The nanobody covered a mostly helical surface of acyl carrier protein, where a strip of leucine, valine, methionine and alanine side chains lay among glutamates and aspartates. All structures and outcomes here were computed, so each verdict describes a predicted interface that no experiment has tested.

Target sequence: MSTVEERVKKIVCEQLGVKEGDVQLTSKFVEDLGADSLDTVELVMALEEEFETEIPDEEAEKITTVQDAIDYILANQ

Starting nanobody: QLQLVESGGGLVQAGGSMRLSCAASRNIDRYVMGWHRQAPGKQRELVAKELMNYTHYADSVKGRFTISRDNTKNTVYLQMNSLKVEDTAVYYCAARRPHSSDEYWGQGTQVTVSS

Modelled complex:
């Protein structure tokens, strides 16, 4: 069973087309990984489906780094 | 299982406008909907895609083309304005879920722009 960190990183790589070696916990989706607005919406939906959770819009706006995504998922399991 | 049918293509003069439609066989709310095109002898290229009113456009069509959807009709549109001869291609509607390898395609509709 993969960790939440491993699963989140895999989704980020798949959705943004980046290599795992280029993804750090501090990486910002837009500024560091090149995501546009559609990419970020798509990423949030992928996380919701993977972890069977809902991420309300106001919480999704706060998720700007890989760590932010991991923290939200761990807090809302 | 998800079927897509394009319509609205045809012959149009340069500078003109055309609207393509893509009817889906079921609900598309959580699908990334897109339009791609393939000109003769070229690779298929992304034209536009949309999810939840967020859009992305190829540089070559930005400002001229608009993707939109009507989820109540399970239909996606591509409004094409200021058409150029280089926009001549077969246009394909595509759909995929964000976290899925499944991708659905229509059969395409021909758009021919004459000078």
């Amino acid at each position: 069973m993969s960790t939440v960190e491993e699963r989140v990183k895999k989704i980020v790589c798949e959705q943004l087309g980046v290599k795992e070696g280029d993804v750090q916990l501090t990486s910002k989706f837009v500024e560091d990984l090149g995501a546009d607005s559609l990419d970020t919406v798509e990423l949030v939906m992928a996380l919701e489906e993977e972890f069977e959770t809902e991420i309300p819009d106001e919480e999704a706006e706060k998720i700007t780094t890989v760590q932010d995504a991991i923290d939200y998922i761990l807090a809302n399991q | 299982q998800l079927q897509l049918v394009e319509s609205g293509g045809g012959l149009v003069q340069a500078g003109g406008s055309m609207r393509l439609s893509c009817a889906a066989s079921r609900n598309i709310d959580r699908y990334v909907m897109g339009w791609h095109r393939q000109a003769p002898g070229k690779q298929r290229e992304l034209v536009a895609k949309e999810l939840m009113n967020y859009t992305h456009y190829a540089d070559s069509v930005k400002g001229r083309f608009t993707i939109s959807r009507d989820n109540t009709k399970n239909t996606v549109y591509l409004q094409m304005n200021s058409l150029k001869v280089e926009d001549t291609a077969v246009y394909y509607c595509a759909a995929r879920r964000p976290h899925s390898s499944d991708e659905y395609w229509g059969q395409g509709t021909q758009v021919t722009v004459s000078s």

Numbering runs sequentially along each chain and follows no antibody scheme. Every mutation was made in the binder and compared with the working design, meaning the best so far, which at first was the starting nanobody.

## Variant 1: Tyr54Met

Tyr54Met was predicted to impair binding. In CDR2, the tyrosine had rested against target Ser37, Leu38 and Val41, and with methionine the complex could not be modelled reliably. Methionine is hydrophobic too, so this patch may have needed the broad, rigid face of a ring.

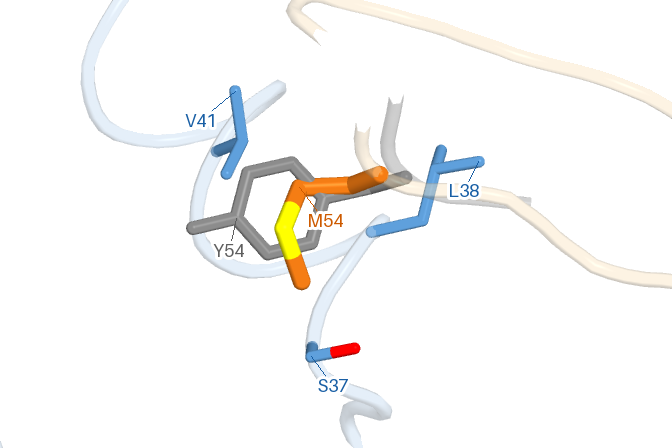
Tyr54Met near target Ser37, Leu38 and Val41, with the old side chain in gray, the new one in orange and target residues in blue. Only one of the repeated predictions is pictured each time, with dashes for its possible hydrogen bonds; the description keeps to bonds found in a majority of the models.

## Variant 2: Tyr54Pro

Tyr54Pro was disfavored by the calculation. Proline removed the aromatic ring that had covered target Ser37, Leu38 and Val41, and the binder's placement became uncertain. It may also have strained the CDR2 backbone, but loss of the tyrosine side chain would account for both results at this position.

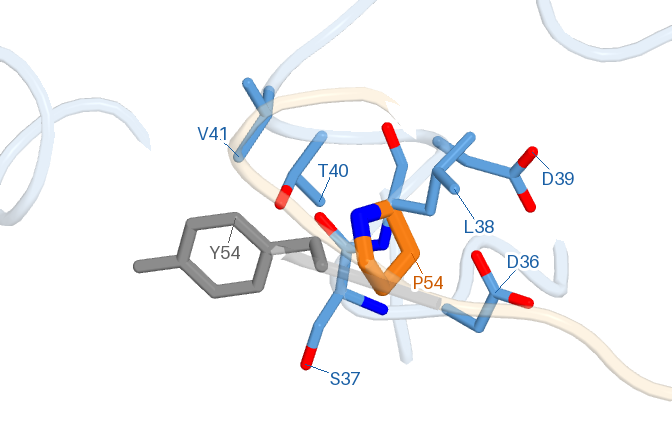
Tyr54Pro laid onto the earlier design's pose, beside target Asp36 through Val41.

## Variant 3: Pro98Arg

Pro98Arg, in CDR3, was inferior by the score. The proline had nestled against target Glu42, Met45 and Ala46, whereas the variant had no dependable binding mode. Despite the acidic residues nearby, arginine was probably too long and polar for this close approach to the helix.

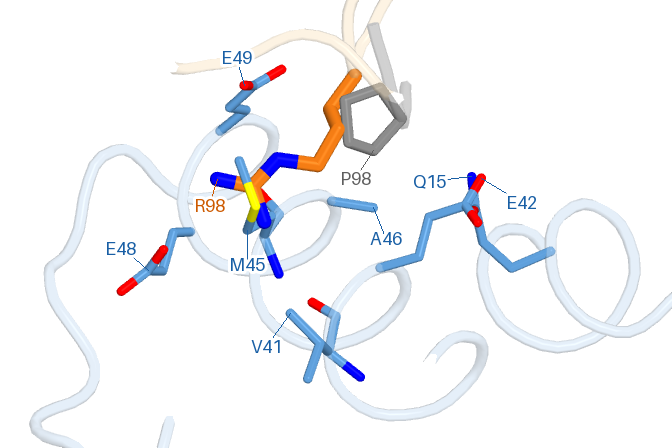
Pro98Arg laid onto the earlier design's pose, with target residues including Glu42, Met45 and Ala46.

## Variant 4: Arg30Leu

The CDR1 mutation Arg30Leu was expected to hurt. Arginine had lain against target Met45 while forming salt bridges with Glu48 and Glu49. Leucine could in principle suit the methionine but could not pair with the acids, which may be why no convincing complex emerged.

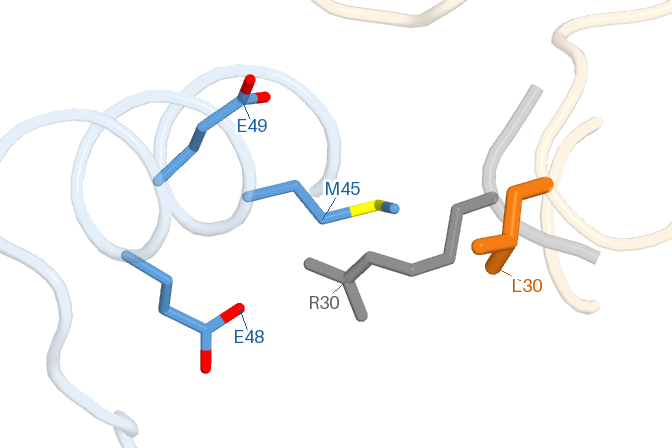
Arg30Leu with target Met45, Glu48 and Glu49.

## Variant 5: Arg97Lys

Arg97Lys left predicted binding about the same and was not kept. The CDR3 arginine had formed a salt bridge with target Glu49, while lysine made no lasting contact. That bridge therefore seemed dispensable, at least when the positive charge remained.

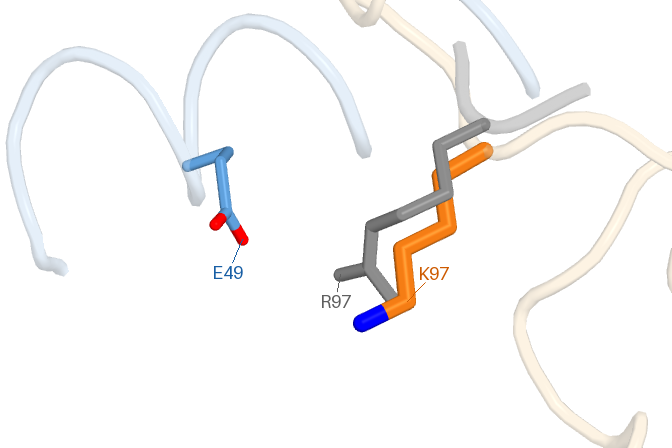
Arg97Lys beside target Glu49.

## Variant 6: Arg97Asp

The calculation disfavored Arg97Asp. An acid replaced the partner of target Glu49, and the binder could no longer be placed with confidence. Since lysine had given up the same bridge at no clear cost, repulsion from the acidic surface was the likelier cause.

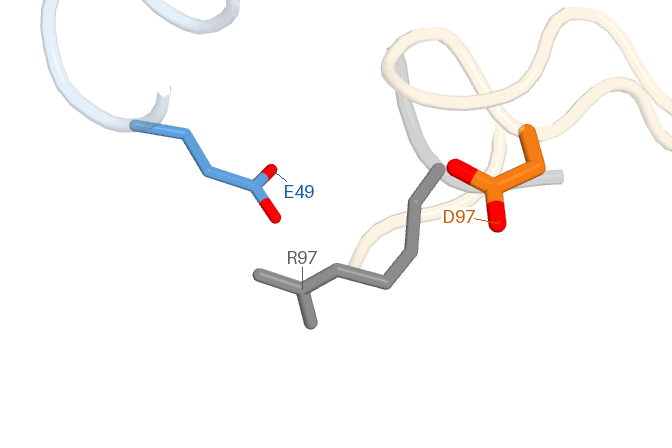
Arg97Asp beside target Glu49.

## Variant 7: Met52Lys + Pro98Val

Met52Lys + Pro98Val was predicted to boost binding greatly and became the working design. In CDR2, Lys52 preserved the methionine's contacts with target Val41 and Met45 and added a salt bridge to Asp57. Lysine suits such a boundary because its hydrocarbon stem can cover nonpolar groups while its tip reaches an acid.

In CDR3, Val98 stayed against target Met45 and Ala46 but lacked the proline's contact with Glu42. Elsewhere, binder Leu51 gained contact with target Leu38 as binder Lys49 lost it, and binder His99 reached target Glu49. The new salt bridge was a plausible contributor, but neither mutation was tried alone, so the credit belonged to the pair.

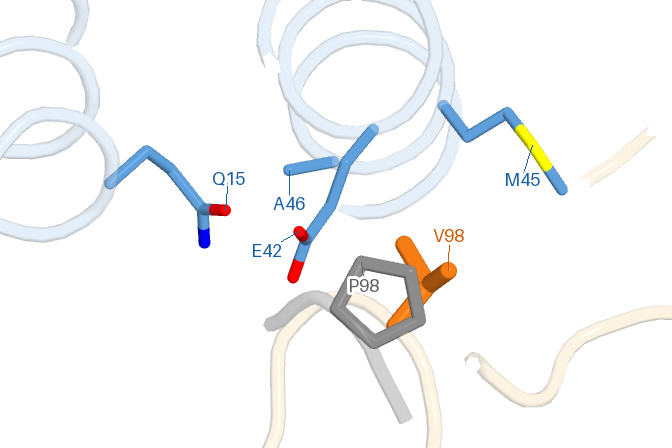
Pro98Val with target Gln15, Glu42, Met45 and Ala46.

## Variant 8: Val98Ser

Val98Ser was predicted to diminish binding sharply relative to the new working design. Valine had met target Met45 and Ala46 with a nonpolar surface, and serine yielded no trustworthy arrangement of the two proteins. Small size alone was apparently insufficient, as a hydroxyl is a poor partner for these side chains.

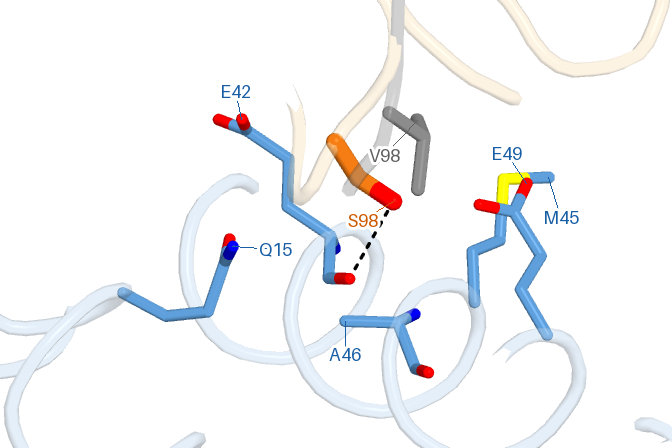
Val98Ser among target Gln15, Glu42, Met45, Ala46 and Glu49.

## Variant 9: Arg30Asp

Arg30Asp was far inferior by the score. In the working design, Arg30 hydrogen-bonded to the backbone of target Met45, lay along Met45 and Glu49, and formed salt bridges with Glu48 and Glu49. With aspartate the binding mode was unresolved, probably because the short acid could not replace those interactions and was repelled by the glutamates.

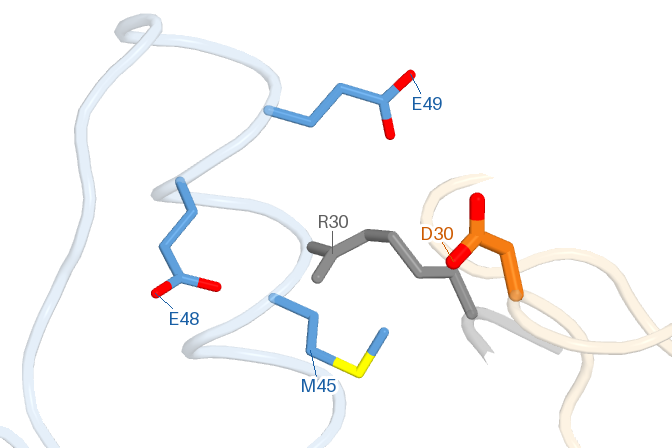
Arg30Asp with target Met45, Glu48 and Glu49.

## Variant 10: Thr55Phe

Thr55Phe made no appreciable difference to predicted binding, and the working design stood. Threonine at this CDR2 position only grazed target Leu38, as did phenylalanine. The site seemed too peripheral for a larger hydrophobic group to matter.

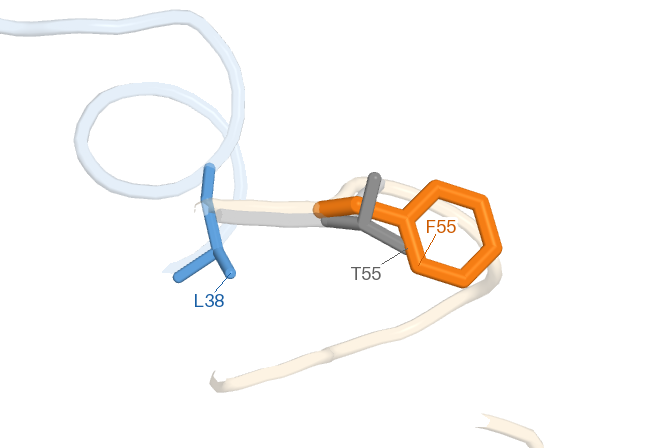
Thr55Phe near target Leu38.

## Variant 11: Val98Arg

Val98Arg was strongly disfavored by the calculation. The valine's snug fit against target Met45 and Ala46 gave way to an unreliable model. Arginine had now fared worse than both proline and valine, which together with the serine result suggested a need for something compact and nonpolar.

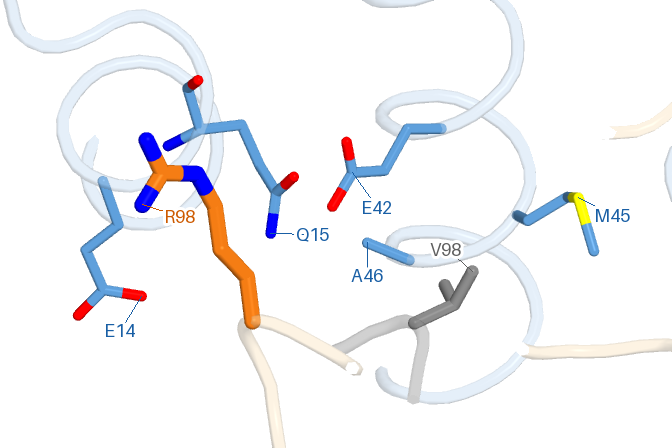
Val98Arg laid onto the earlier design's pose, near target Glu14, Gln15, Glu42, Met45 and Ala46.

## Variant 12: Arg96Lys

Arg96Lys came out roughly level with the working design and was not carried forward. Either residue at this CDR3 position formed a salt bridge with target Glu42. An amine evidently served about as well as a guanidinium group here.

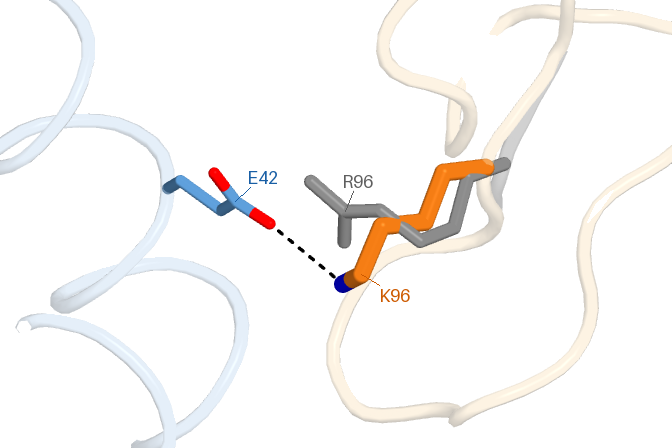
Arg96Lys beside target Glu42.

## Variant 13: Arg30Asn

Arg30Asn was expected to hurt badly. Asparagine lacked the length and charge with which arginine had engaged target Met45, Glu48 and Glu49, and the complex was poorly defined. Nonpolar, acidic and neutral polar replacements had all lost ground, pointing to a need for a long, positive side chain.

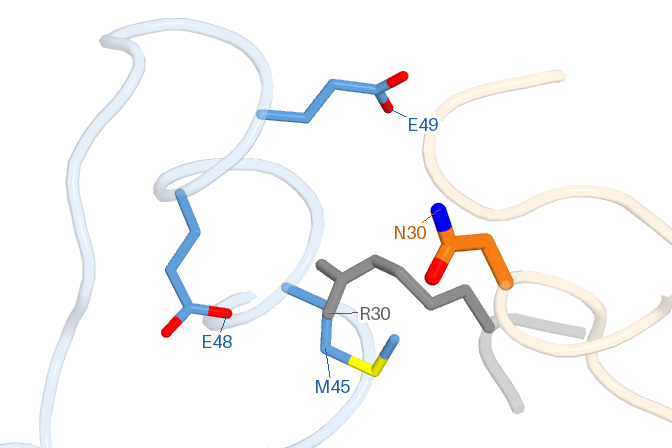
Arg30Asn with target Met45, Glu48 and Glu49.

## Variant 14: Arg30Asn + His99Gly

Arg30Asn + His99Gly was predicted to impair binding severely. Besides the arginine, it removed a CDR3 histidine that had touched target Ile11, Ala46, Glu49 and Glu50 and hydrogen-bonded to Glu50. No reliable placement was found. Because Arg30Asn alone had already been very damaging, the effect of the glycine could not be separated.

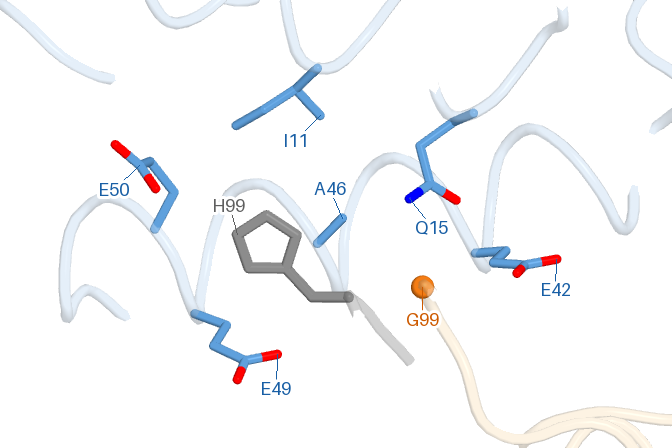
His99Gly with target residues including Ile11, Ala46, Glu49 and Glu50.

## Variant 15: Ser100Tyr

Ser100Tyr was favored by the calculation and entered the working design. The CDR3 serine had made no persistent contact, and tyrosine merely brushed target Glu49. Binder Lys49 regained target Leu38 and binder Val98 reached target Glu42, while binder Arg97 lost its bridge to target Glu49. A small shift in how the loops sat may have helped, but the tyrosine's own contact did not explain the gain.

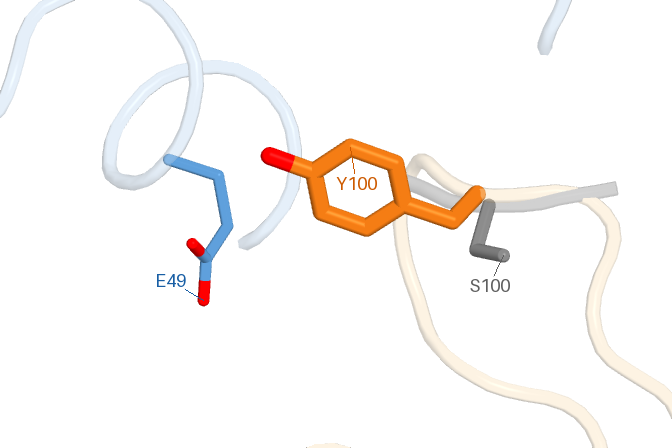
Ser100Tyr near target Glu49.

## Variant 16: His99Ile

His99Ile was predicted to diminish binding greatly. Isoleucine still lay against target Ala46, Glu49 and Glu50, but it lost the contact with Ile11 and the hydrogen bond to Glu50. Binder Arg30 also lost its hydrogen bond to the target Met45 backbone, and binder Leu51 parted from target Leu38.

The bridge from binder Arg97 to target Glu49 returned, and the backbone of binder Val98 gained a hydrogen bond to target Gln15, yet these did not compensate. Position 99 appeared to need a polar group and a reach that isoleucine lacked.

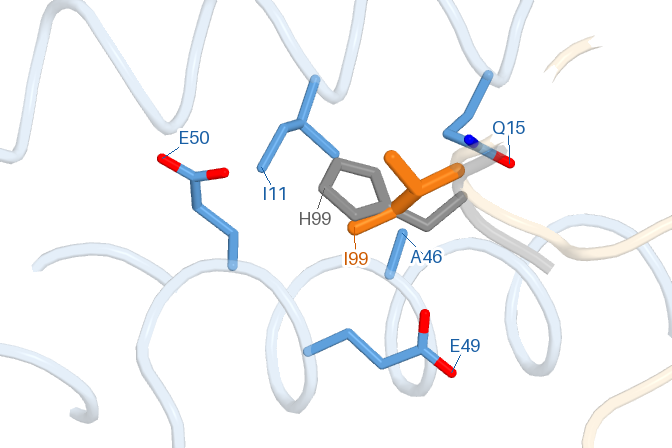
His99Ile among target Ile11, Gln15, Ala46, Glu49 and Glu50.

## Variant 17: His99Tyr

His99Tyr was predicted to improve binding and was kept. Like histidine, tyrosine contacted target Ile11, Ala46, Glu49 and Glu50 and hydrogen-bonded to Glu50. Both offer a flat ring with a hydrogen-bond donor, which isoleucine does not. The larger ring may have filled the site better, though the unchanged contacts left the reason open.

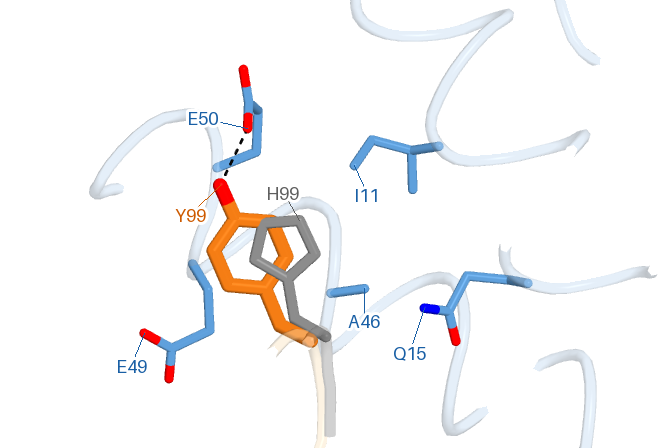
His99Tyr among target Ile11, Gln15, Ala46, Glu49 and Glu50.

## The resulting design

The best design overall carried Met52Lys + Pro98Val + His99Tyr + Ser100Tyr. It was far superior to the starting nanobody by the score, and its interface was modelled with confidence.

Final sequence: QLQLVESGGGLVQAGGSMRLSCAASRNIDRYVMGWHRQAPGKQRELVAKELKNYTHYADSVKGRFTISRDNTKNTVYLQMNSLKVEDTAVYYCAARRVYYSDEYWGQGTQVTVSS

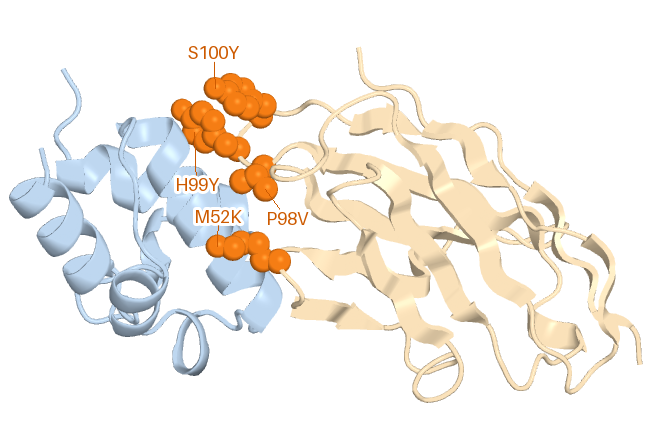
The whole final complex, with the target in pale blue, the binder in pale orange and side chains that differ from the start as orange spheres.

## What the target wanted from a binder

The predictions favored nonpolar cover over target Leu38, Val41, Met45 and Ala46, edged by positive charges facing the surrounding acids. Among those charges, binder Arg30 had the clearest support, spanning target Met45, Glu48 and Glu49. Binder position 96 accepted arginine or lysine opposite target Glu42. Binder Lys52 reached target Asp57, though its benefit was seen only together with Val98.

For the close contacts, the calculation preferred tyrosine at binder position 54, a compact nonpolar residue at 98, and at 99 a ring able to hydrogen-bond to target Glu50, with tyrosine ahead of histidine. Tyrosine was also favored at 100, for unclear reasons. Binder Val32, Lys49 and Leu51 took part in the interface but were never varied, while phenylalanine at 55 and lysine at 97 made little difference.

The predictions argued against acids at binder positions 30 and 97, shorter neutral residues at 30, methionine or proline at 54, serine or arginine at 98, and isoleucine in place of the ring at 99.